A protein surface that mixes exposed hydrophobic side chains, charged groups and open stretches of backbone poses a chemical problem. A binder has to cover the greasy parts while replacing the hydrogen bonds that the polar parts make with water. Our target, a Nudix hydrolase domain-containing protein from Actinomycetota, presents such a surface across its strands and loops. All structures and outcomes here come from computation, and no affinity is measured.

Target sequence: MTLPRISVSVKAAILHDDQVLLLSYDDHSGFHYNLPGGKAQEGENLRAAVHRKVAQETGLAVAADRLLLVTEYVPAAWNNEFGTVHKTQFTFLARPLGNTTTPRFQDPPDPIQVGFEWTPVDRLTEVYLLPRIGEPLVAALHGRLRDPFIDRW

Starting minibinder, 72 residues: MSEQERRKREHEKRLAEVRAESRRLNRLVVEAQLRARKDPSPRNQETYEFLRKEKRTLWYYLFKLEQQEFPN

Predicted starting complex, target first:
Amino acid sequence: MTLPRISVSVKAAILHDDQVLLLSYDDHSGFHYNLPGGKAQEGENLRAAVHRKVAQETGLAVAADRLLLVTEYVPAAWNNEFGTVHKTQFTFLARPLGNTTTPRFQDPPDPIQVGFEWTPVDRLTEVYLLPRIGEPLVAALHGRLRDPFIDRW
Amino acid sequence: MSEQERRKREHEKRLAEVRAESRRLNRLVVEAQLRARKDPSPRNQETYEFLRKEKRTLWYYLFKLEQQEFPN
Repeated sequence: MTLPRISVSVKAAILHDDQVLLLSYDDHSGFHYNLPGGKAQEGENLRAAVHRKVAQETGLAVAADRLLLVTEYVPAAWNNEFGTVHKTQFTFLARPLGNTTTPRFQDPPDPIQVGFEWTPVDRLTEVYLLPRIGEPLVAALHGRLRDPFIDRW
Repeated sequence: MSEQERRKREHEKRLAEVRAESRRLNRLVVEAQLRARKDPSPRNQETYEFLRKEKRTLWYYLFKLEQQEFPN
């Protein structure tokens, strides 16, 4: 008997000048945003995964800082709207380390990505983030999030 | 200034211009998306779909432009 697998991923809220870097996408869900990040690898701690995925997706070097929130996606609870893989996603605060904040394409590019945007923190609730974490993310960035576990997508 | 340096500077200027246009389109798409959600008329939906297409087209062009970088 094998236990079911839960995918672990990380995201980075990269904060610079009161703005967070978002990636925009366009697919069957329409135009939407997400944070840079992705799957952690076996043998890799989560903060190292943040550094690796941010570099891969944006070309930026960042220092991962405190954990902001954790998000869960249970496919059956959403009729597989966002895929068939059960996910647990750890979102960290991160800060740029390099002398540039201009992101660059990964090679090969994500076929559904259509942009990068430095979004003011105050506007994170005004854009369509998937998962729908705008409000808890803003609260977490201001140190006011009471429960960091977000069981919605 | 060498010819190589001139081409590199022109390329960087063009990248900056296209990146700025991409950022402007982000705002326009978001505004059109919000408007179509508040008032789902054919006009608002058509504007949103048009801007999505423009955003995808510009992004593909920016990707091609970035692939022309002059590393050594």

The binder meets the target with two helices. The first carries the contacting positions from 19 to 37, and the second those from 48 onward. Substitutions always refer to the binder, and each design is compared with the parent sequence, meaning the best one so far.

The first design combines N26Q and K55L and is expected to enhance affinity greatly. Binder N26 only rests against target E117, whereas the longer glutamine hydrogen-bonds to target S24, E117 and the F116 backbone, and reaches F31. Leucine at 55 gives up lysine's hydrogen bond to the target V114 backbone but lies against both V114 and F31. Better polar reach and better hydrophobic cover may both contribute. This design becomes the parent sequence.

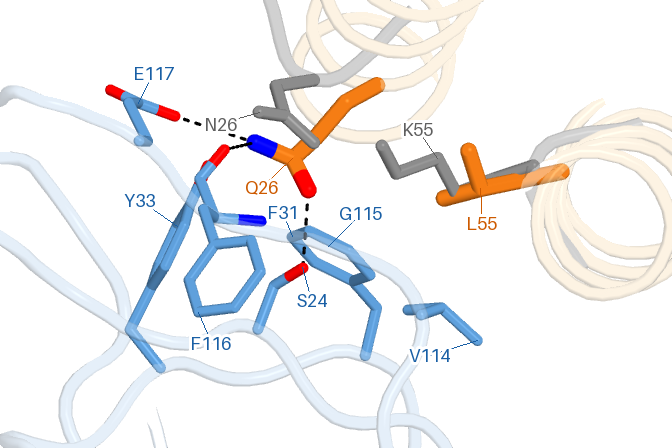
N26Q and K55L, with old side chains in gray, new ones in orange, and target residues including S24, F31, V114, F116 and E117 in blue. In every panel, a dashed line is a polar contact in that particular model; the description keeps to bonds found in a majority of the models.

With Q33K and Y48L, the binder is much less likely to bind, by the model. In the parent sequence, Q33 and Y48, on opposite helices, both hydrogen-bond to the backbone of target F31. Leucine cannot make such a bond, and lysine, unlike glutamine, can only donate. The design has no reliable placement on the target, so new contacts are unknown, and it is dropped.

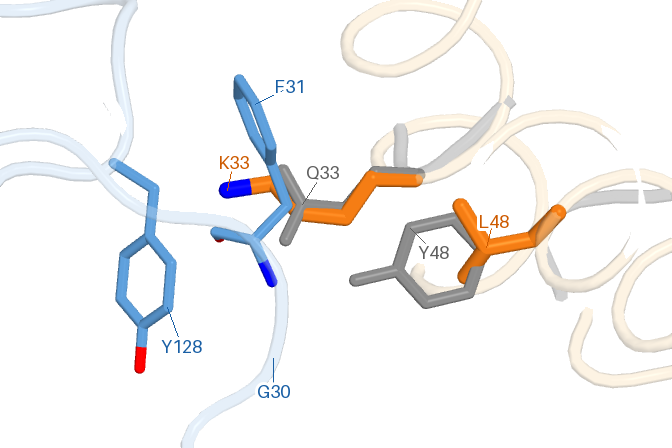
Q33K and Y48L laid onto the parent sequence's pose, beside target G30, F31 and Y128.

V30M with W59A is predicted to be beneficial. Binder V30 touches target F31 and Y33, which methionine only grazes. W59 spreads over target F105 and Q113 through F116, hydrogen-bonding to the Q113 backbone, while alanine retains just V114. The lost contacts do not explain a gain. Perhaps removing bulk lets the helices settle differently, since binder Q26 now meets target G115, though it loses its bond to E117, and F63 reaches target D107. Both substitutions enter the parent sequence.

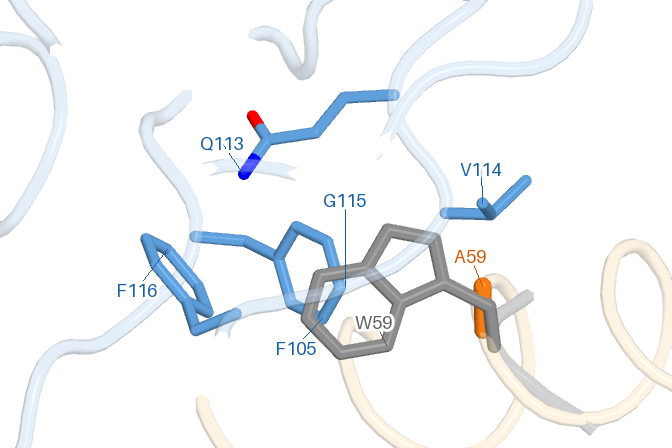
W59A beside target F105, Q113, V114, G115 and F116.

Pairing Y48L with R56K is predicted to be neutral. Lysine keeps arginine's salt bridge to target D26 but loses V114, and leucine gives up tyrosine's contacts with target F31. Because Y48L is tolerated here, Q33K is the likelier cause of the earlier large loss. The parent sequence stays.

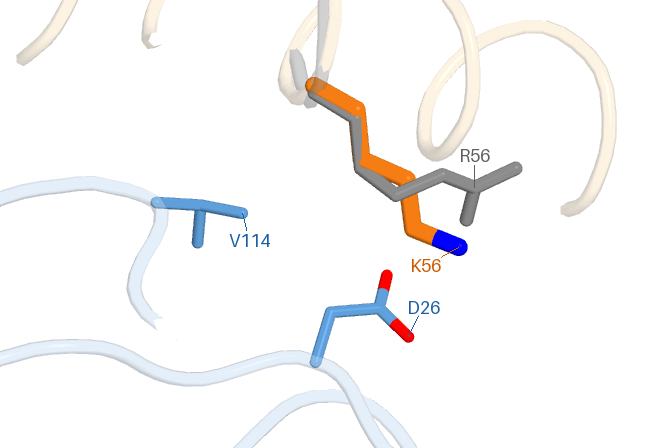
R56K beside target D26 and V114.

V29Y and R56W together are expected to reduce affinity sharply, and neither is kept. Binder V29 sits against target F31, and R56 pairs with target D26. Two large aromatics could crowd these sites, but the model finds no dependable arrangement for the complex, and either substitution could be responsible.

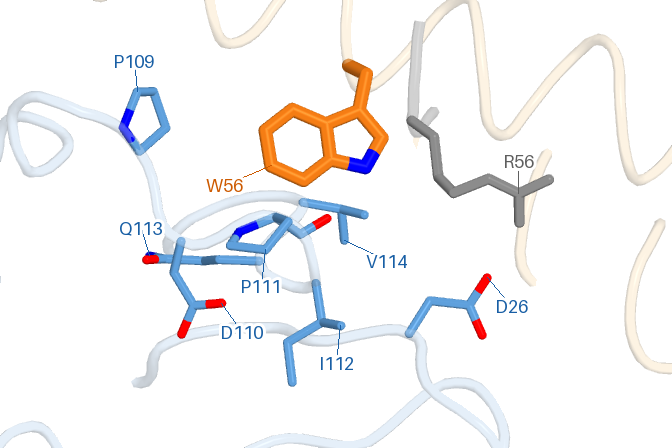
R56W near target D26 and the stretch from P109 to V114.

The design carrying R19A and E66I is predicted to be strongly deleterious. Alanine loses arginine's contact with target T102. Binder E66 lies along target R104 and hydrogen-bonds to the backbone at F105, with a further main-chain bond to R104. Isoleucine keeps only nonpolar contact with F105, and binder F63 and Q67 lose target D107. A hydrocarbon side chain plausibly leaves this loop's backbone without a partner. The design is set aside.

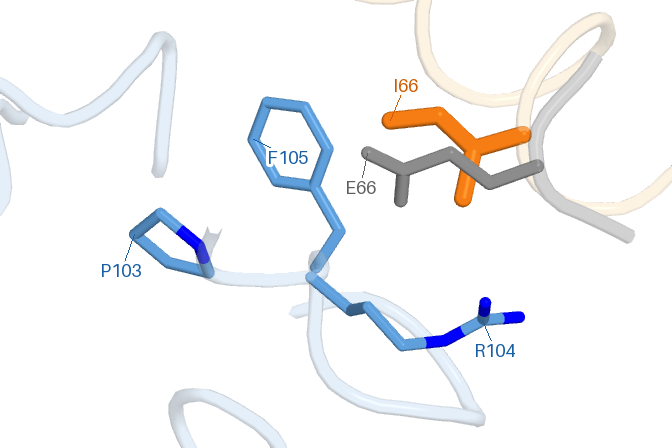
E66I beside target P103, R104 and F105.

R27M with Y48M is expected to leave affinity about unchanged. Binder position 27 has no lasting target contact as either residue. Methionine at 48 loses tyrosine's hydrogen bond and ring contact with target F31, while binder M30 moves against that residue. Tyrosine again appears dispensable, though the parent sequence is retained.

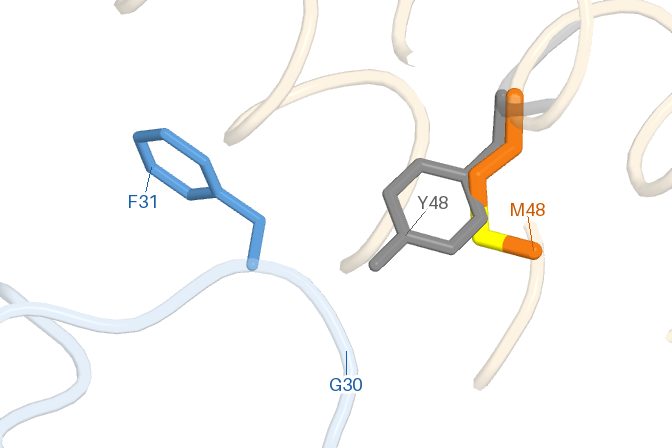
Y48M near target G30 and F31.

A59E combined with Q67N makes the binder far less likely to bind, by the model. Glutamate touches target F105 as well as V114, placing a charge between hydrophobic side chains, where shedding water is probably costly. Asparagine only brushes target R104 and D107, whereas glutamine rests against D107. Binder R56 also trades its salt bridge with target D26 for bonds to the target backbone. Neither substitution is carried forward.

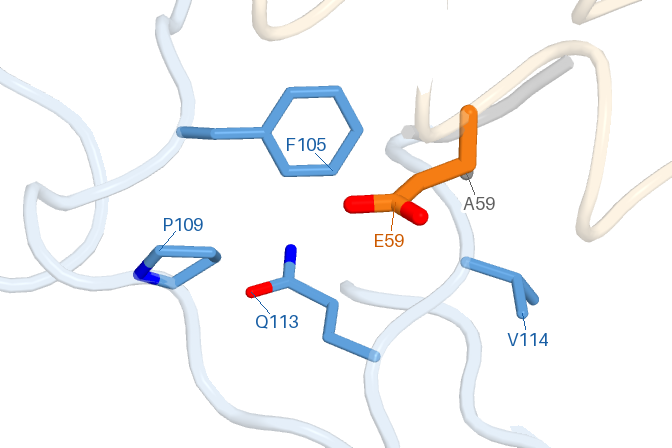
A59E among target F105, P109, Q113 and V114.

For R52K and F63I, the predicted effect is neutral. Lysine preserves the salt bridge to target D26, though not arginine's hydrogen bond to the target D27 backbone. Isoleucine still covers target F105 and P109 but no longer reaches D107. Keeping the charge and the hydrophobic contact seems sufficient, and the parent sequence stands.

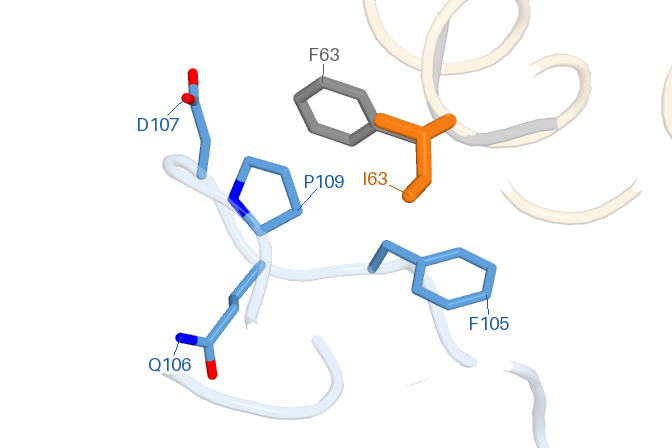
F63I beside target F105, D107 and P109.

E66Y and Q67E are expected to reduce affinity. Tyrosine lies along target P103, R104 and F105, but hydrogen-bonds to the P103 backbone in place of glutamate's bond to F105. At 67, glutamate loses glutamine's contact with target D107, possibly through repulsion between the two acids. Either could account for the decline, and both are discarded.

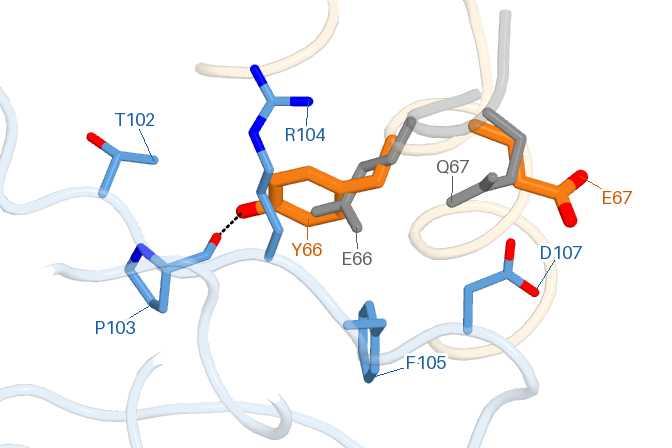
E66Y and Q67E along target P103, R104, F105 and D107.

R19G with E66I is predicted to be highly deleterious. Glycine loses target T102 and may also loosen the first helix. Isoleucine again touches target F105 without glutamate's hydrogen bonds. This echoes the R19A and E66I design, but both alter the same two positions, so they cannot separate the effects. The parent sequence is unchanged.

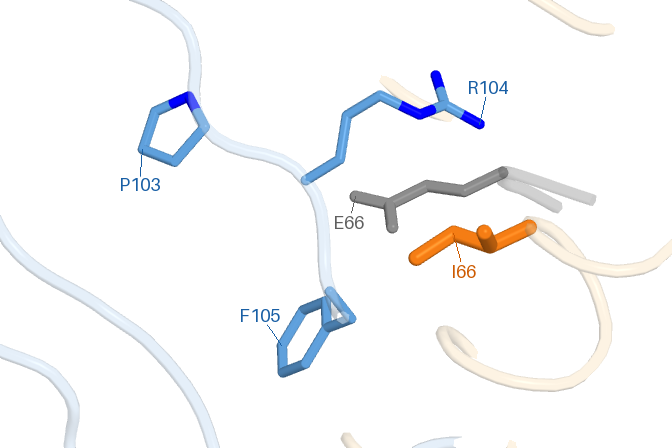
E66I, from the design with R19G, next to target P103, R104 and F105.

Introducing R27Y and E66R leaves the binder much less likely to bind, by the model, and the design is not kept. No trustworthy pose emerges. Since binder R27 has no stable target contact, suspicion falls on position 66, where a positive charge replaces a negative one beside target R104.

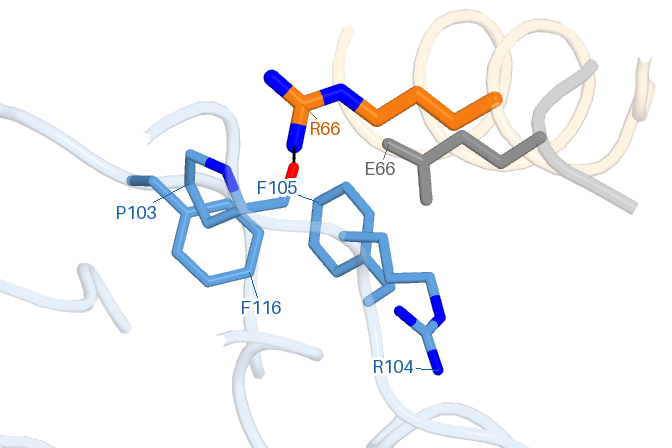
E66R near target P103, R104, F105 and F116.

F63Y and Q67K are predicted to be neutral. Tyrosine keeps phenylalanine's contacts with target F105, D107 and P109 and adds a hydrogen bond to D107, while lysine meets that aspartate only faintly compared with glutamine. An exposed hydrogen bond competes with water and may add little. We keep the parent sequence.

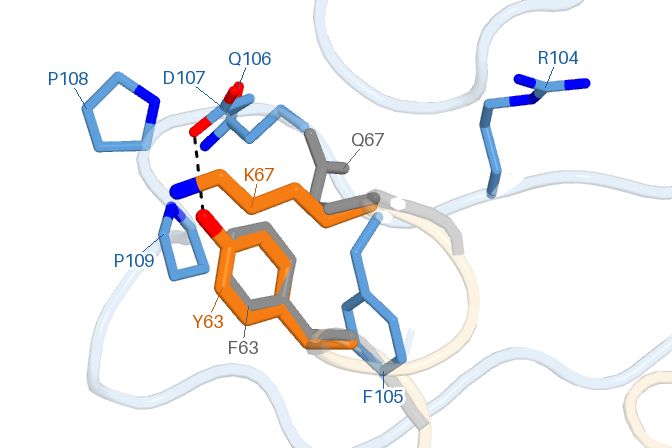
F63Y and Q67K beside target F105, D107 and P109.

Little change in affinity is expected from Y48R with L62E. Arginine loses tyrosine's backbone hydrogen bond and only skims target G30 and F31. Glutamate at 62 touches target F105, as leucine does. Position 62 may be open enough for the carboxylate to remain in water. Neither substitution is adopted.

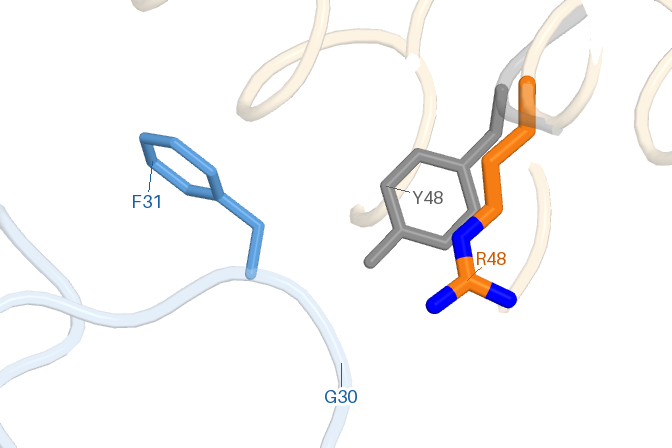
Y48R near target G30 and F31.

With R37H and L55A, the binder is about as likely to bind, by the model. Histidine loses arginine's contact with target Y128. Alanine loses target F31 and hardly reaches V114. Leucine's hydrophobic cover therefore looks unnecessary, suggesting that the first design's gain owes more to Q26 or to removing K55. The parent sequence holds.

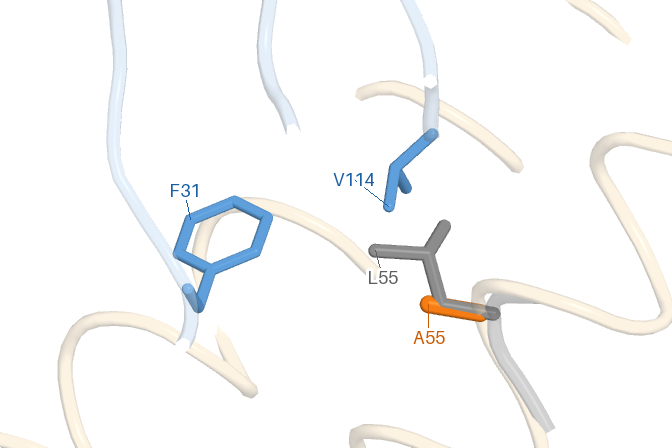
L55A beside target F31 and V114.

R52Y together with F63L is expected to reduce affinity substantially. Tyrosine still touches target D26 but forms neither the salt bridge nor arginine's bond to the D27 backbone. Leucine keeps target F105 and P109 and loses D107, just as the tolerated isoleucine does. That comparison points to the missing charge at 52. The design is rejected.

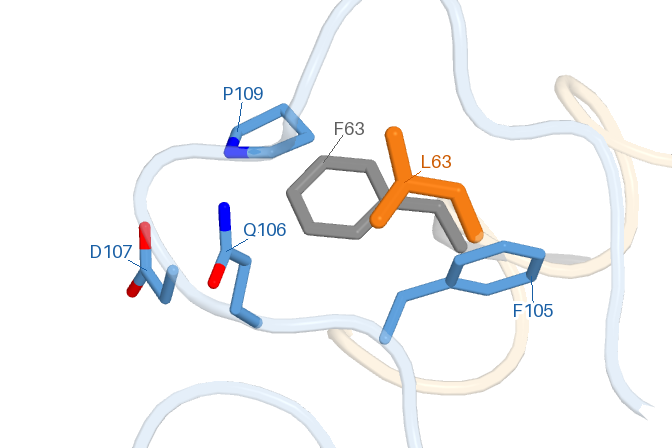
F63L beside target F105, D107 and P109.

The E66D and Q67N design is predicted to be neutral. Aspartate preserves glutamate's hydrogen bonds to target R104 and F105, supporting the inference that this loop suits an acid. Asparagine exchanges glutamine's contact with target D107 for a bond to the F105 backbone. Its tolerance here makes A59E the likelier culprit in their earlier pairing. The parent sequence remains.

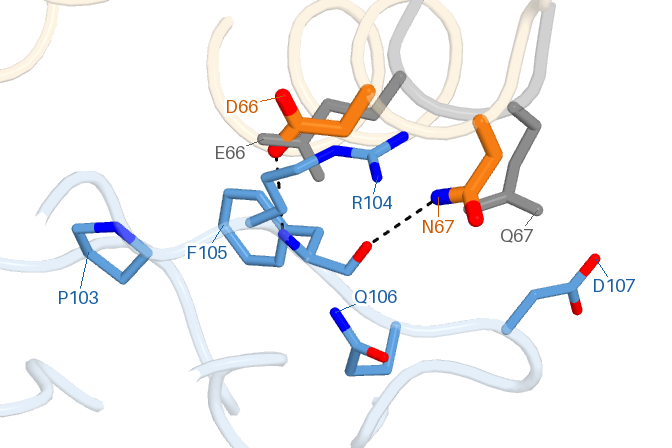
E66D and Q67N along target R104, F105 and D107.

R56S with Q67W is expected to have little net effect on affinity. Serine loses the salt bridge to target D26 and makes only slight contact there and at V114. Tryptophan extends glutamine's D107 contact to target R104 and Q106 and hydrogen-bonds to the F105 backbone, while binder E66 loses its main-chain bond to R104. Gains and losses may cancel, or both positions may be permissive. The design is not adopted.

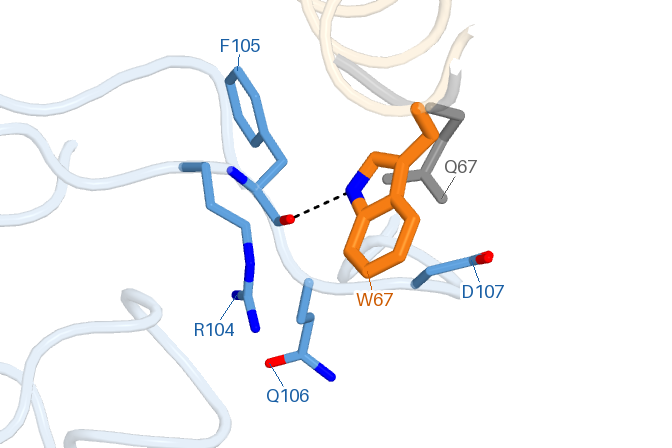
Q67W against target R104, F105, Q106 and D107.

The best design overall carries N26Q, V30M, K55L and W59A. It has a confidently modelled interface and is predicted to bind far better than the starting design.

Final sequence: MSEQERRKREHEKRLAEVRAESRRLQRLVMEAQLRARKDPSPRNQETYEFLRKELRTLAYYLFKLEQQEFPN

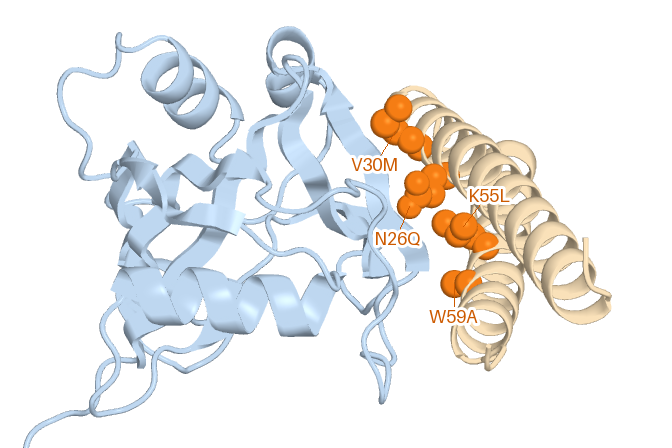
The final complex, with the target in pale blue, the binder in pale orange, and side chains that differ from the start as orange spheres.

What this target wants has to be inferred, because every substitution comes paired with another. The predictions favor well-placed polar groups on the binder: glutamine at 26 to reach target S24 and the F116 backbone, glutamine at 33 for the target F31 backbone, arginine or lysine at 52 for target D26, and glutamate or aspartate at 66 for the loop at target R104 and F105. Between these, they favor a small, uncharged residue at 59 over target V114, and a hydrophobic or aromatic residue at 63 against target F105 and P109. Binder positions 37, 48, 55, 62 and 67 appear more forgiving, and 56 accepts lysine or serine in the pairings tried.

The predictions argue against lysine at 33, an acid at 59, losing the positive charge at 52, replacing the acid at 66, and placing large aromatics at 29 and 56 together. R19 is prudent to keep, since its role is unresolved. Above all, they favor matching each side chain to the local chemistry over simply enlarging the contact surface.